Designing a nanobody against a bacterial ferritin family protein

Our target is a bacterial ferritin family protein, with this sequence: MKNDLTAVEVIGMGIRSEQDAAAFYGKVSKKVKNPLVRAKFEQLAREEVGHKAMLVAMYQKITGEKNPPQIPGEPDTAEKGGVLIDVEDMEELLNFAIFREQESSRFYSEAASFSKDPSGKRTLEYLAGIERAHEAMLAEEKAAFLRDRDWYLNNDDIQLVGP

The starting nanobody, numbered sequentially along its chain, is: QVQLVESGGGLVQAGDSLRLSCAASGLTFSDYNMGWFRQAPGREREFVASIYSNGIRTYGTDSVKGRFAISRDNAKNTMYLQMNSLKPEDTAVYYCAASSFYFVRLNPDYWGQGTQVTVSS

The predicted pose of the binder on its target:
């Protein structure tokens, strides 16, 4: 990451990254029939929406504007702010998810280290920590997928869960 | 220093194909995420496609994904954009971009000078 980015530019990059992640996890959740697995990706998508909202609030505080400006190169039709990933294989999707979380954690950590605002710094450190936790959880998901691919994708008898 | 040089643009008719190239120098190409952007007259620059150092490809819209294919050849330090079924709305200057970070789409570290693609009806 270049060290000459402004706080507004960093926040804008974060907002778009979280929007892309929410769309991505939403699409992944629709690829699995297993309700336990689907719920995990649905929760990840909701968490990334929450991260976006935190960054939008930071933007509004710094600039006084209600709506962040459109970031150059933002896809206006990337199905609710995501990019179109050219991969349909679940293992490759999990690899991309892990990579994305690693890079996002690094991004927020670096942004926090340059932040002059104590409140903004704490928020960025929090996001870096959450993205690290997401990376660890996704590594466990990849391991689960590799242990039993059919169960991971297709098991739908969990509805009988009970004593 | 780092240079990105686009080539392969030109004037074509709707329905034709073009292949753009981006030759990179002054960087360890295999470590970089690469992307294509375009800017039509009077419009803002828009993301077209990217290819990560790990080979994952992304596209900006469904229209592009079905017609364009991004690729890279690390041995030649070159990225490509194969553009099929070209339409007049694809007319733009196409820019190569590079980033050592995930966010090539959002804030590339390096840009090329651009190559003109013009699609006549």
């Amino acid at each position: 990451m270049k060290n000459d980015l402004t706080a507004v530019e960093v926040i804008g990059m974060g907002i778009r990254s979280e929007q892309d992640a929410a769309a991505f996890y939403g699409k992944v959740s629709k690829k699995v029939k297993n309700p336990l697995v689907r719920a995990k990706f649905e929760q990840l998508a909701r968490e990334e929406v929450g991260h976006k909202a935190m960054l939008v609030a930071m933007y509004q505080k710094i600039t006084g504007e209600k709506n962040p400006p459109q970031i150059p190169g933002e896809p206006d039709t990337a199905e609710k702010g995501g990019v179109l990933i050219d991969v349909e294989d679940m293992e490759e999707l999990l690899n991309f998810a892990i990579f994305r979380e690693q890079e996002s954690s690094r991004f927020y950590s670096e942004a926090a280290s340059f932040s002059k605002d104590p409140s903004g710094k704490r928020t960025l450190e929090y996001l870096a920590g959450i993205e690290r936790a997401h990376e660890a959880m996704l590594a466990e998901e990849k391991a689960a997928f590799l242990r039993d691919r059919d169960w991971y994708l297709n098991n739908d008898d969990i509805q009988l869960v009970g004593p | 220093q780092v240079q990105l040089v686009e080539s392969g643009g030109g004037l074509v008719q709707a329905g034709d194909s073009l292949r753009l190239s981006c030759a990179a120098s002054g960087l360890t190409f295999s470590d970089y995420n690469m992307g294509w952007f375009r800017q039509a007259p009077g419009r803002e620059r828009e993301f077209v496609a990217s290819i990560y150092s790990n080979g994952i490809r992304t596209y900006g819209t469904d229209s592009v994904k079905g017609r364009f294919a991004i690729s890279r050849d690390n041995a030649k330090n070159t990225m490509y954009l194969q553009m099929n079924s070209l339409k007049p709305e694809d007319t733009a200057v196409y820019y190569c971009a590079a980033s050592s970070f995930y966010f090539v789409r959002l804030n590339p570290d390096y840009w090329g000078q651009g190559t003109q693609v013009t699609v006549s009806s």

Every structure and every effect here is a computational prediction, judged at the binding interface, and none is measured.

We begin with the starting nanobody as our template, the best design so far, and mutate its Tyr52 to Ser and Tyr59 to Val. Here's what that does: it lowers predicted affinity. In the template, Tyr52 in CDR2 rests against the target's Phe96 and Phe99, while Tyr59 lies against the target's Asp86 and makes a backbone hydrogen bond with Leu84. The variant cannot be placed reliably, so we can only infer that the smaller side chains cover too little surface.

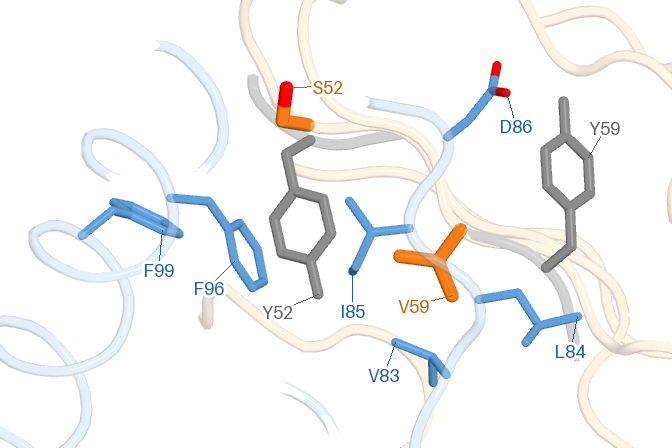
Tyr52 to Ser and Tyr59 to Val, laid onto the template's pose near target Phe96, Phe99 and Val83 to Asp86, with old side chains gray, new ones orange and target residues blue. Each close-up shows one of several predicted models, with close polar atoms joined by dashes; the text follows the consensus of the predictions, so the two can differ.

Next we pair Tyr52 to Ser with Tyr102 to Lys. In our computational screen, this is predicted to weaken binding. Tyr102, in CDR3, touches the target's Phe96, Phe99, Arg100 and Glu103, so we have removed both tyrosines from the same aromatic patch. A flexible, charged lysine is plausibly a poor substitute for a ring, though the variant's position is too uncertain to tell.

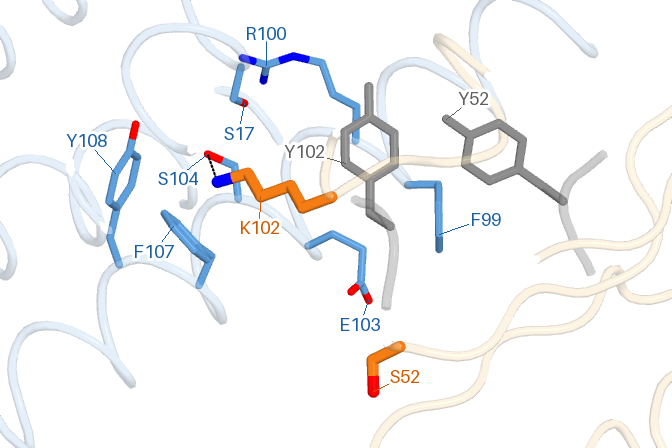
Tyr52 to Ser and Tyr102 to Lys, with target residues including Phe99, Arg100 and Glu103.

Now take Thr58 to Tyr with Tyr102 to Leu. In terms of predicted binding, this variant is inferior to the template. Thr58, in CDR2, sits against the target's Val83 and Ile85, where a tyrosine may be too bulky. Leucine at 102 is hydrophobic but lacks the flat ring. With no dependable model of the complex, we can't separate these possibilities.

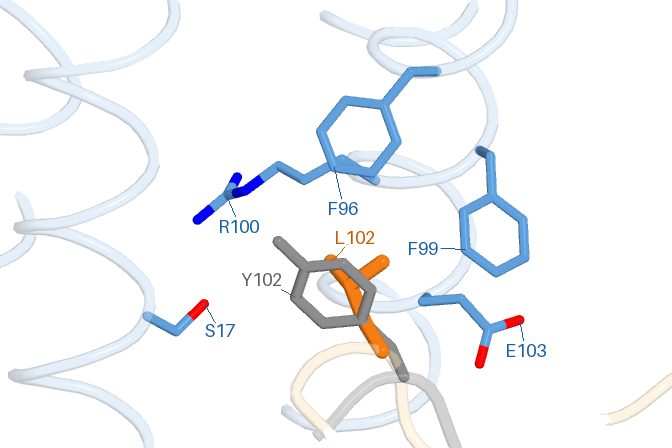
Tyr102 to Leu, with target Ser17, Phe96, Phe99, Arg100 and Glu103.

Following a single CDR3 mutation, Ser100 to Arg, the target is expected to be bound about as well as by the template. The serine only grazes the target's Arg106, and the arginine brings a like charge near it. Elsewhere, the binder's Phe101 picks up target Met1, and its Asp62 lets go of target Leu84. These changes seem to balance, and we keep the template.

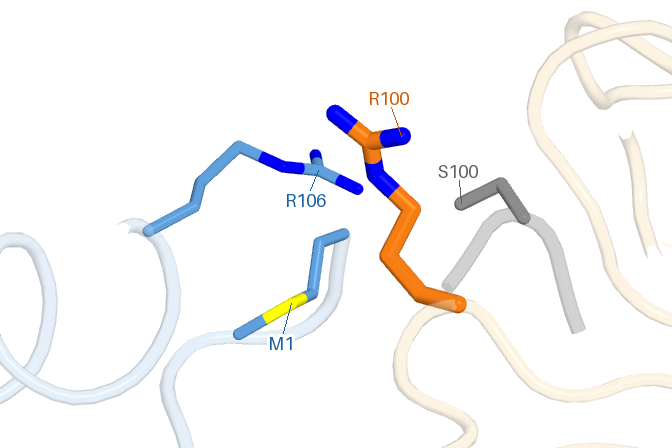
Ser100 to Arg, with target Met1 and Arg106.

Here's what Tyr52 to Leu with Asn107 to Asp does: it lowers predicted affinity. Leucine puts a branched chain where a ring met the target's two phenylalanines. Asn107, in CDR3, lies against target Met13, and aspartate would put a charge beside that nonpolar side chain. Either could be costly, but the model offers no trustworthy arrangement to inspect.

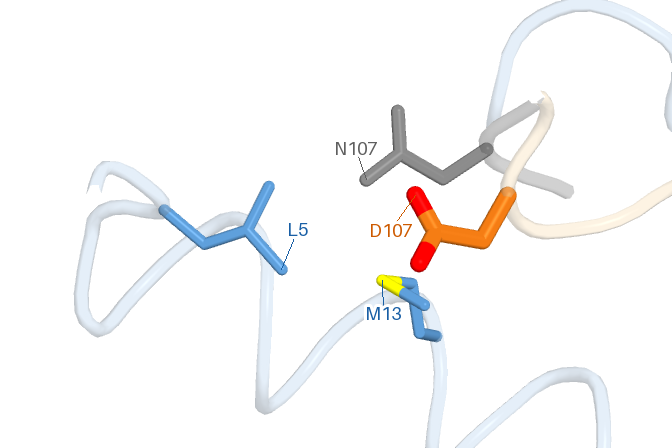
Asn107 to Asp, laid onto the template's pose, with target Leu5 and Met13.

We turn to Asn54 to Ile, in CDR2. In our screen, it is predicted to strengthen binding greatly. The asparagine hardly reaches the target's Phe99, whereas isoleucine settles against it, and a hydrophobic side chain is a natural partner for that ring. CDR3 adjusts too. The binder's Ser100 gains a backbone hydrogen bond to target Arg106, its Phe101 reaches Met1, and its Tyr102 hydrogen bonds to Ser17 while leaving Phe96. Since only one residue changes, we can credit it. This variant becomes our template.

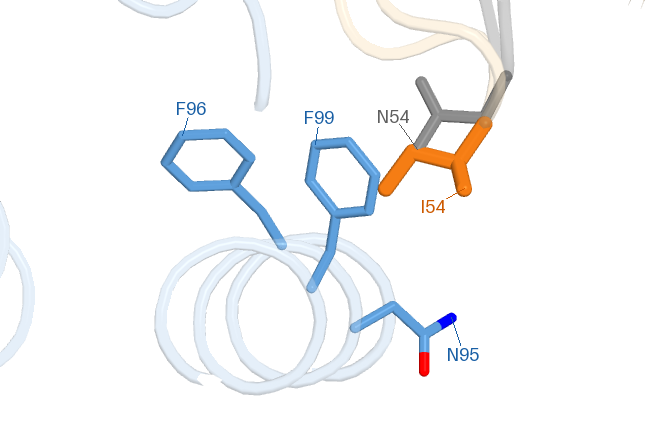
Asn54 to Ile, with target Asn95, Phe96 and Phe99.

From there we try Ile54 to Val with Phe101 to Tyr. The variant is predicted to be inferior to the template as a binder. Valine still touches the target's Phe99, with one carbon fewer. In CDR3, Phe101 contacts the target's Met1, Arg106, Phe107 and Glu110. Tyrosine adds hydrogen bonds to Glu110 and the Met1 backbone, but loses Phe107. Apparently the new polar contacts don't repay the hydrophobic contact given up at one or both positions.

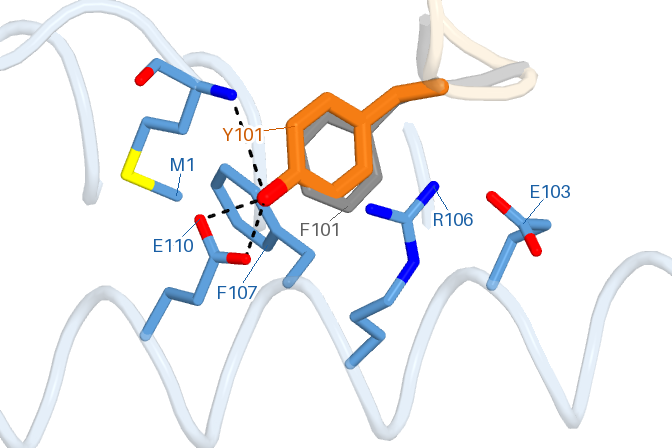
Phe101 to Tyr, with target Met1, Glu103, Arg106, Phe107 and Glu110.

Following Tyr52 to Thr and Ser53 to Thr, we expect the target to be bound far worse than by the template. Thr52 gives up the target's Phe96 and Phe99 and hydrogen bonds to Glu103 instead. Position 53 trades a glancing contact with Phe99 for one with Glu103. The whole nanobody sits differently, which suggests that the tyrosine helps set its orientation.

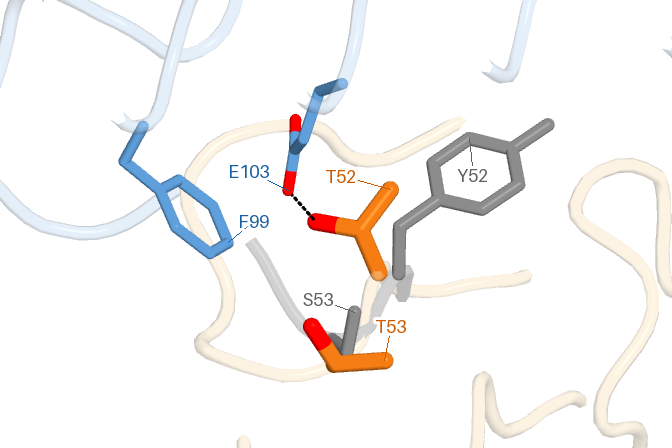
Tyr52 to Thr and Ser53 to Thr, with the old binder laid onto the new pose near target Phe99 and Glu103.

Here's what Ile56 to Leu with Leu106 to Arg does: it sharply lowers predicted affinity. Ile56, in CDR2, fits against the target's Val87 and Phe96, and leucine branches differently. Leu106, in CDR3, lies on the target's Met13, Arg16 and Ser17, so arginine would replace a hydrophobic contact with a charge beside a like charge. No reliable placement emerges, and the cause stays open.

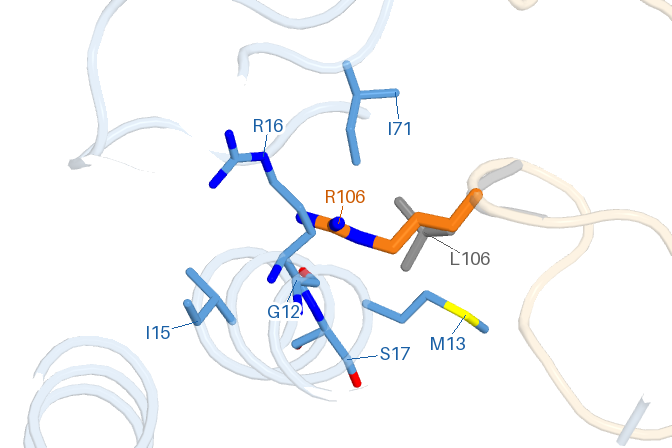
Leu106 to Arg, laid onto the template's pose, with target residues including Met13, Arg16 and Ser17.

Now consider Tyr52 to His with Ile54 to Val. Our screen predicts much weaker binding. Both positions face the target's Phe99 in the template, and both side chains shrink. Histidine keeps a ring, but a smaller and more polar one. The model cannot settle on a complex, so thinner cover of that aromatic patch is only our inference.

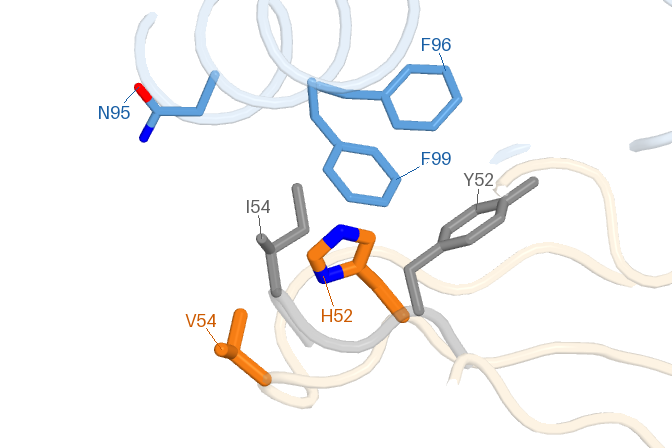
Tyr52 to His and Ile54 to Val, laid onto the template's pose, with target Asn95, Phe96 and Phe99.

Then comes Tyr52 to Asn with Pro108 to Thr. For binding the target, the prediction puts this variant far below the template. Asn52 keeps the target's Phe99 but loses Phe96. Pro108, in CDR3, only brushes target Lys2, and threonine makes no lasting contact. Notice that the binder's Phe103 also comes away from the target's Met13, Ser17 and Phe107. Perhaps the proline holds CDR3 in shape, or perhaps losing the tyrosine shifts the binder.

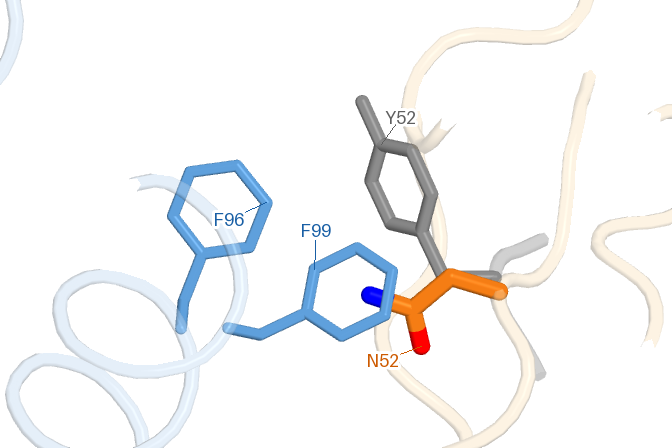
Tyr52 to Asn, with target Phe96 and Phe99.

Following Tyr52 to Ser and Arg57 to Ile, the target is predicted to be bound far less well than by the template. Arg57, in CDR2, holds the target's Asp86 through a salt bridge and a backbone hydrogen bond. Isoleucine cannot make the salt bridge, and serine cannot supply a ring for Phe96 and Phe99. Both losses probably matter, although the variant's placement is unresolved.

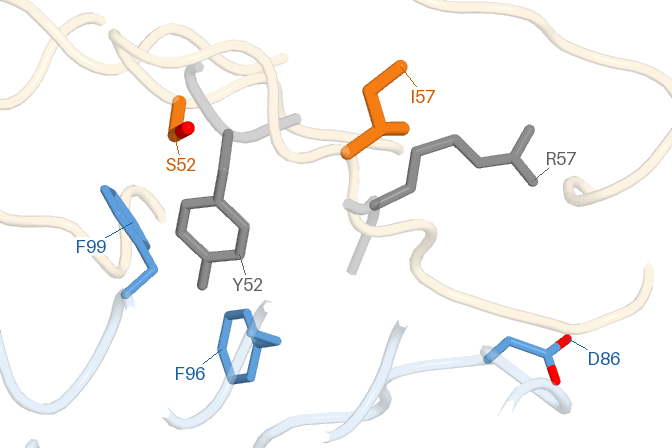
Arg57 to Ile and Tyr52 to Ser, with target Asp86, Phe96 and Phe99.

Here's what Arg57 to Tyr with Leu106 to Ile does: predicted affinity drops steeply. Again we remove the positive partner of the target's Asp86. Isoleucine at 106 keeps leucine's hydrophobic character, but branches nearer the backbone and may fit differently against the target's Met13 and Arg16. We get no credible complex, so we can't apportion the loss.

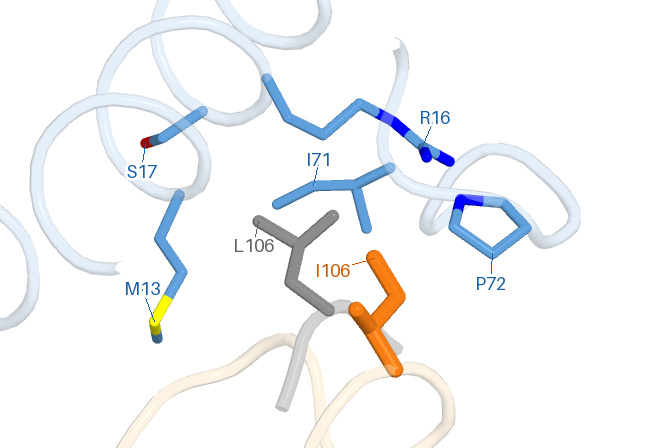
Leu106 to Ile, with target Met13, Arg16, Ser17, Ile71 and Pro72.

Next are Leu106 to Lys and Asn107 to Ser, neighbors in CDR3. Computationally, they weaken binding by a wide margin. Lysine gives up leucine's contacts with the target's Met13, Arg16 and Ser17, touches Glu74, and leaves its charge near Arg16. Serine scarcely reaches Met13, and the binder's Arg105 loses a salt bridge to target Glu74. Repulsion may contribute here, but taken together, the variants at 106 suggest that leucine's shape matters too.

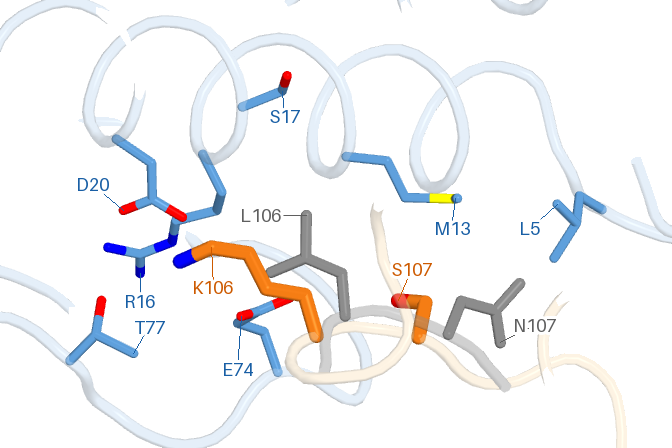
Leu106 to Lys and Asn107 to Ser, with target residues including Met13, Arg16 and Glu74.

Still in CDR3, we try Ser100 to Asp with Phe103 to Leu. In terms of predicted binding, this variant is superior to the template. Asp100 keeps the backbone hydrogen bond to the target's Arg106, and Leu103 keeps the phenylalanine's contacts with the target's Met13, Ser17 and Phe107. The binder's Leu106 loses target Ser17. These contacts don't explain the gain. A negative charge may suit the area near Arg106, or leucine may fit more comfortably. We carry both mutations into the new template.

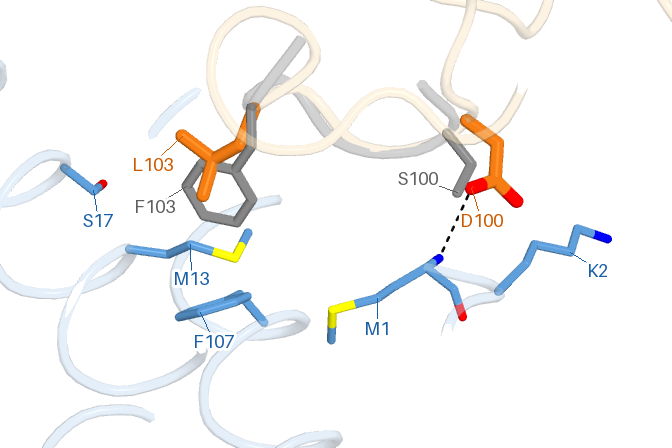
Ser100 to Asp and Phe103 to Leu, with target Met1, Lys2, Met13, Ser17 and Phe107.

Following Asn33 to His and Arg105 to Asp, the target is expected to be bound better than by the template. Asn33, in CDR1, just skims the target's Phe99, while histidine rests against Phe99 and Glu103 and hydrogen bonds to the glutamate. In CDR3, Arg105 forms salt bridges with the target's Asp20 and Glu74. Aspartate pairs with Arg16 instead, keeping contact with Val83. Charges of both signs line this area, which presumably permits the reversal.

Around these mutations, the binder's Phe101 gains target Met13, and its Tyr102 gains a backbone hydrogen bond to Glu103. Its framework loses some contacts, along with a likely repulsion between its Lys65 and target Lys27, while its Asp100 comes near the like charge of target Glu110. We can't credit either mutation alone, and we keep both.

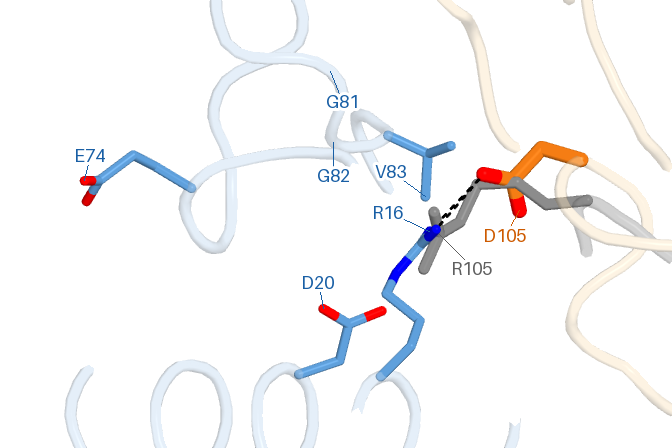
Arg105 to Asp, with target residues including Arg16, Asp20, Glu74 and Val83.

That gives us our best design overall, carrying Asn33 to His, Asn54 to Ile, Ser100 to Asp, Phe103 to Leu and Arg105 to Asp. It is predicted to bind far better than the starting nanobody, with a confidently modelled interface. Its sequence is: QVQLVESGGGLVQAGDSLRLSCAASGLTFSDYHMGWFRQAPGREREFVASIYSIGIRTYGTDSVKGRFAISRDNAKNTMYLQMNSLKPEDTAVYYCAASDFYLVDLNPDYWGQGTQVTVSS

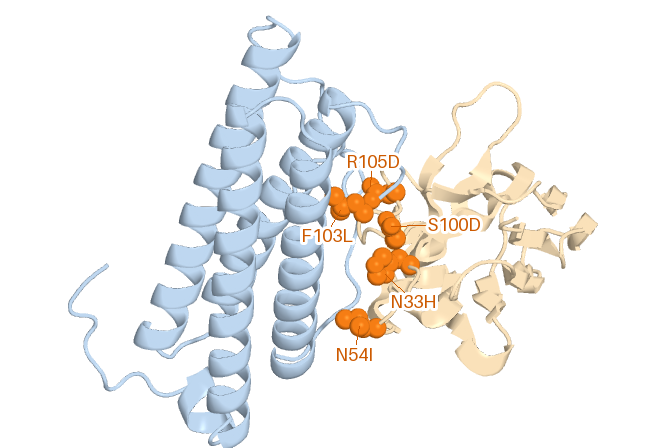
The final complex, with the target pale blue, the binder pale orange and the side chains that differ from the start as orange spheres.

So what does this target want? The predictions favor, above all, good cover of its Phe96 and Phe99, using the binder's Tyr52, Ile54, Ile56 and Tyr102. Ile54 is the one gain we can assign to a single mutation. Every variant that replaces Tyr52 fares worse, though each carries a second change. Beside this patch, His33 offers both a ring for target Phe99 and a hydrogen bond for Glu103.

Along the target's loop from Val83 to Val87, the predictions favor keeping the binder's Thr58, the backbone hydrogen bonds of Arg57 and Tyr59, and Arg57's positive charge facing Asp86. In CDR3, they favor hydrophobic Phe101, Leu103 and Leu106 over the target's Met13, Arg16, Ser17 and Phe107, with Asp105 paired to Arg16 and an accommodating position 100 that accepts aspartate. They advise against shrinking the side chains on the aromatic patch, removing the partner of Asp86, swapping Leu106 for a positive residue, or giving up hydrophobic contact just to add hydrogen bonds.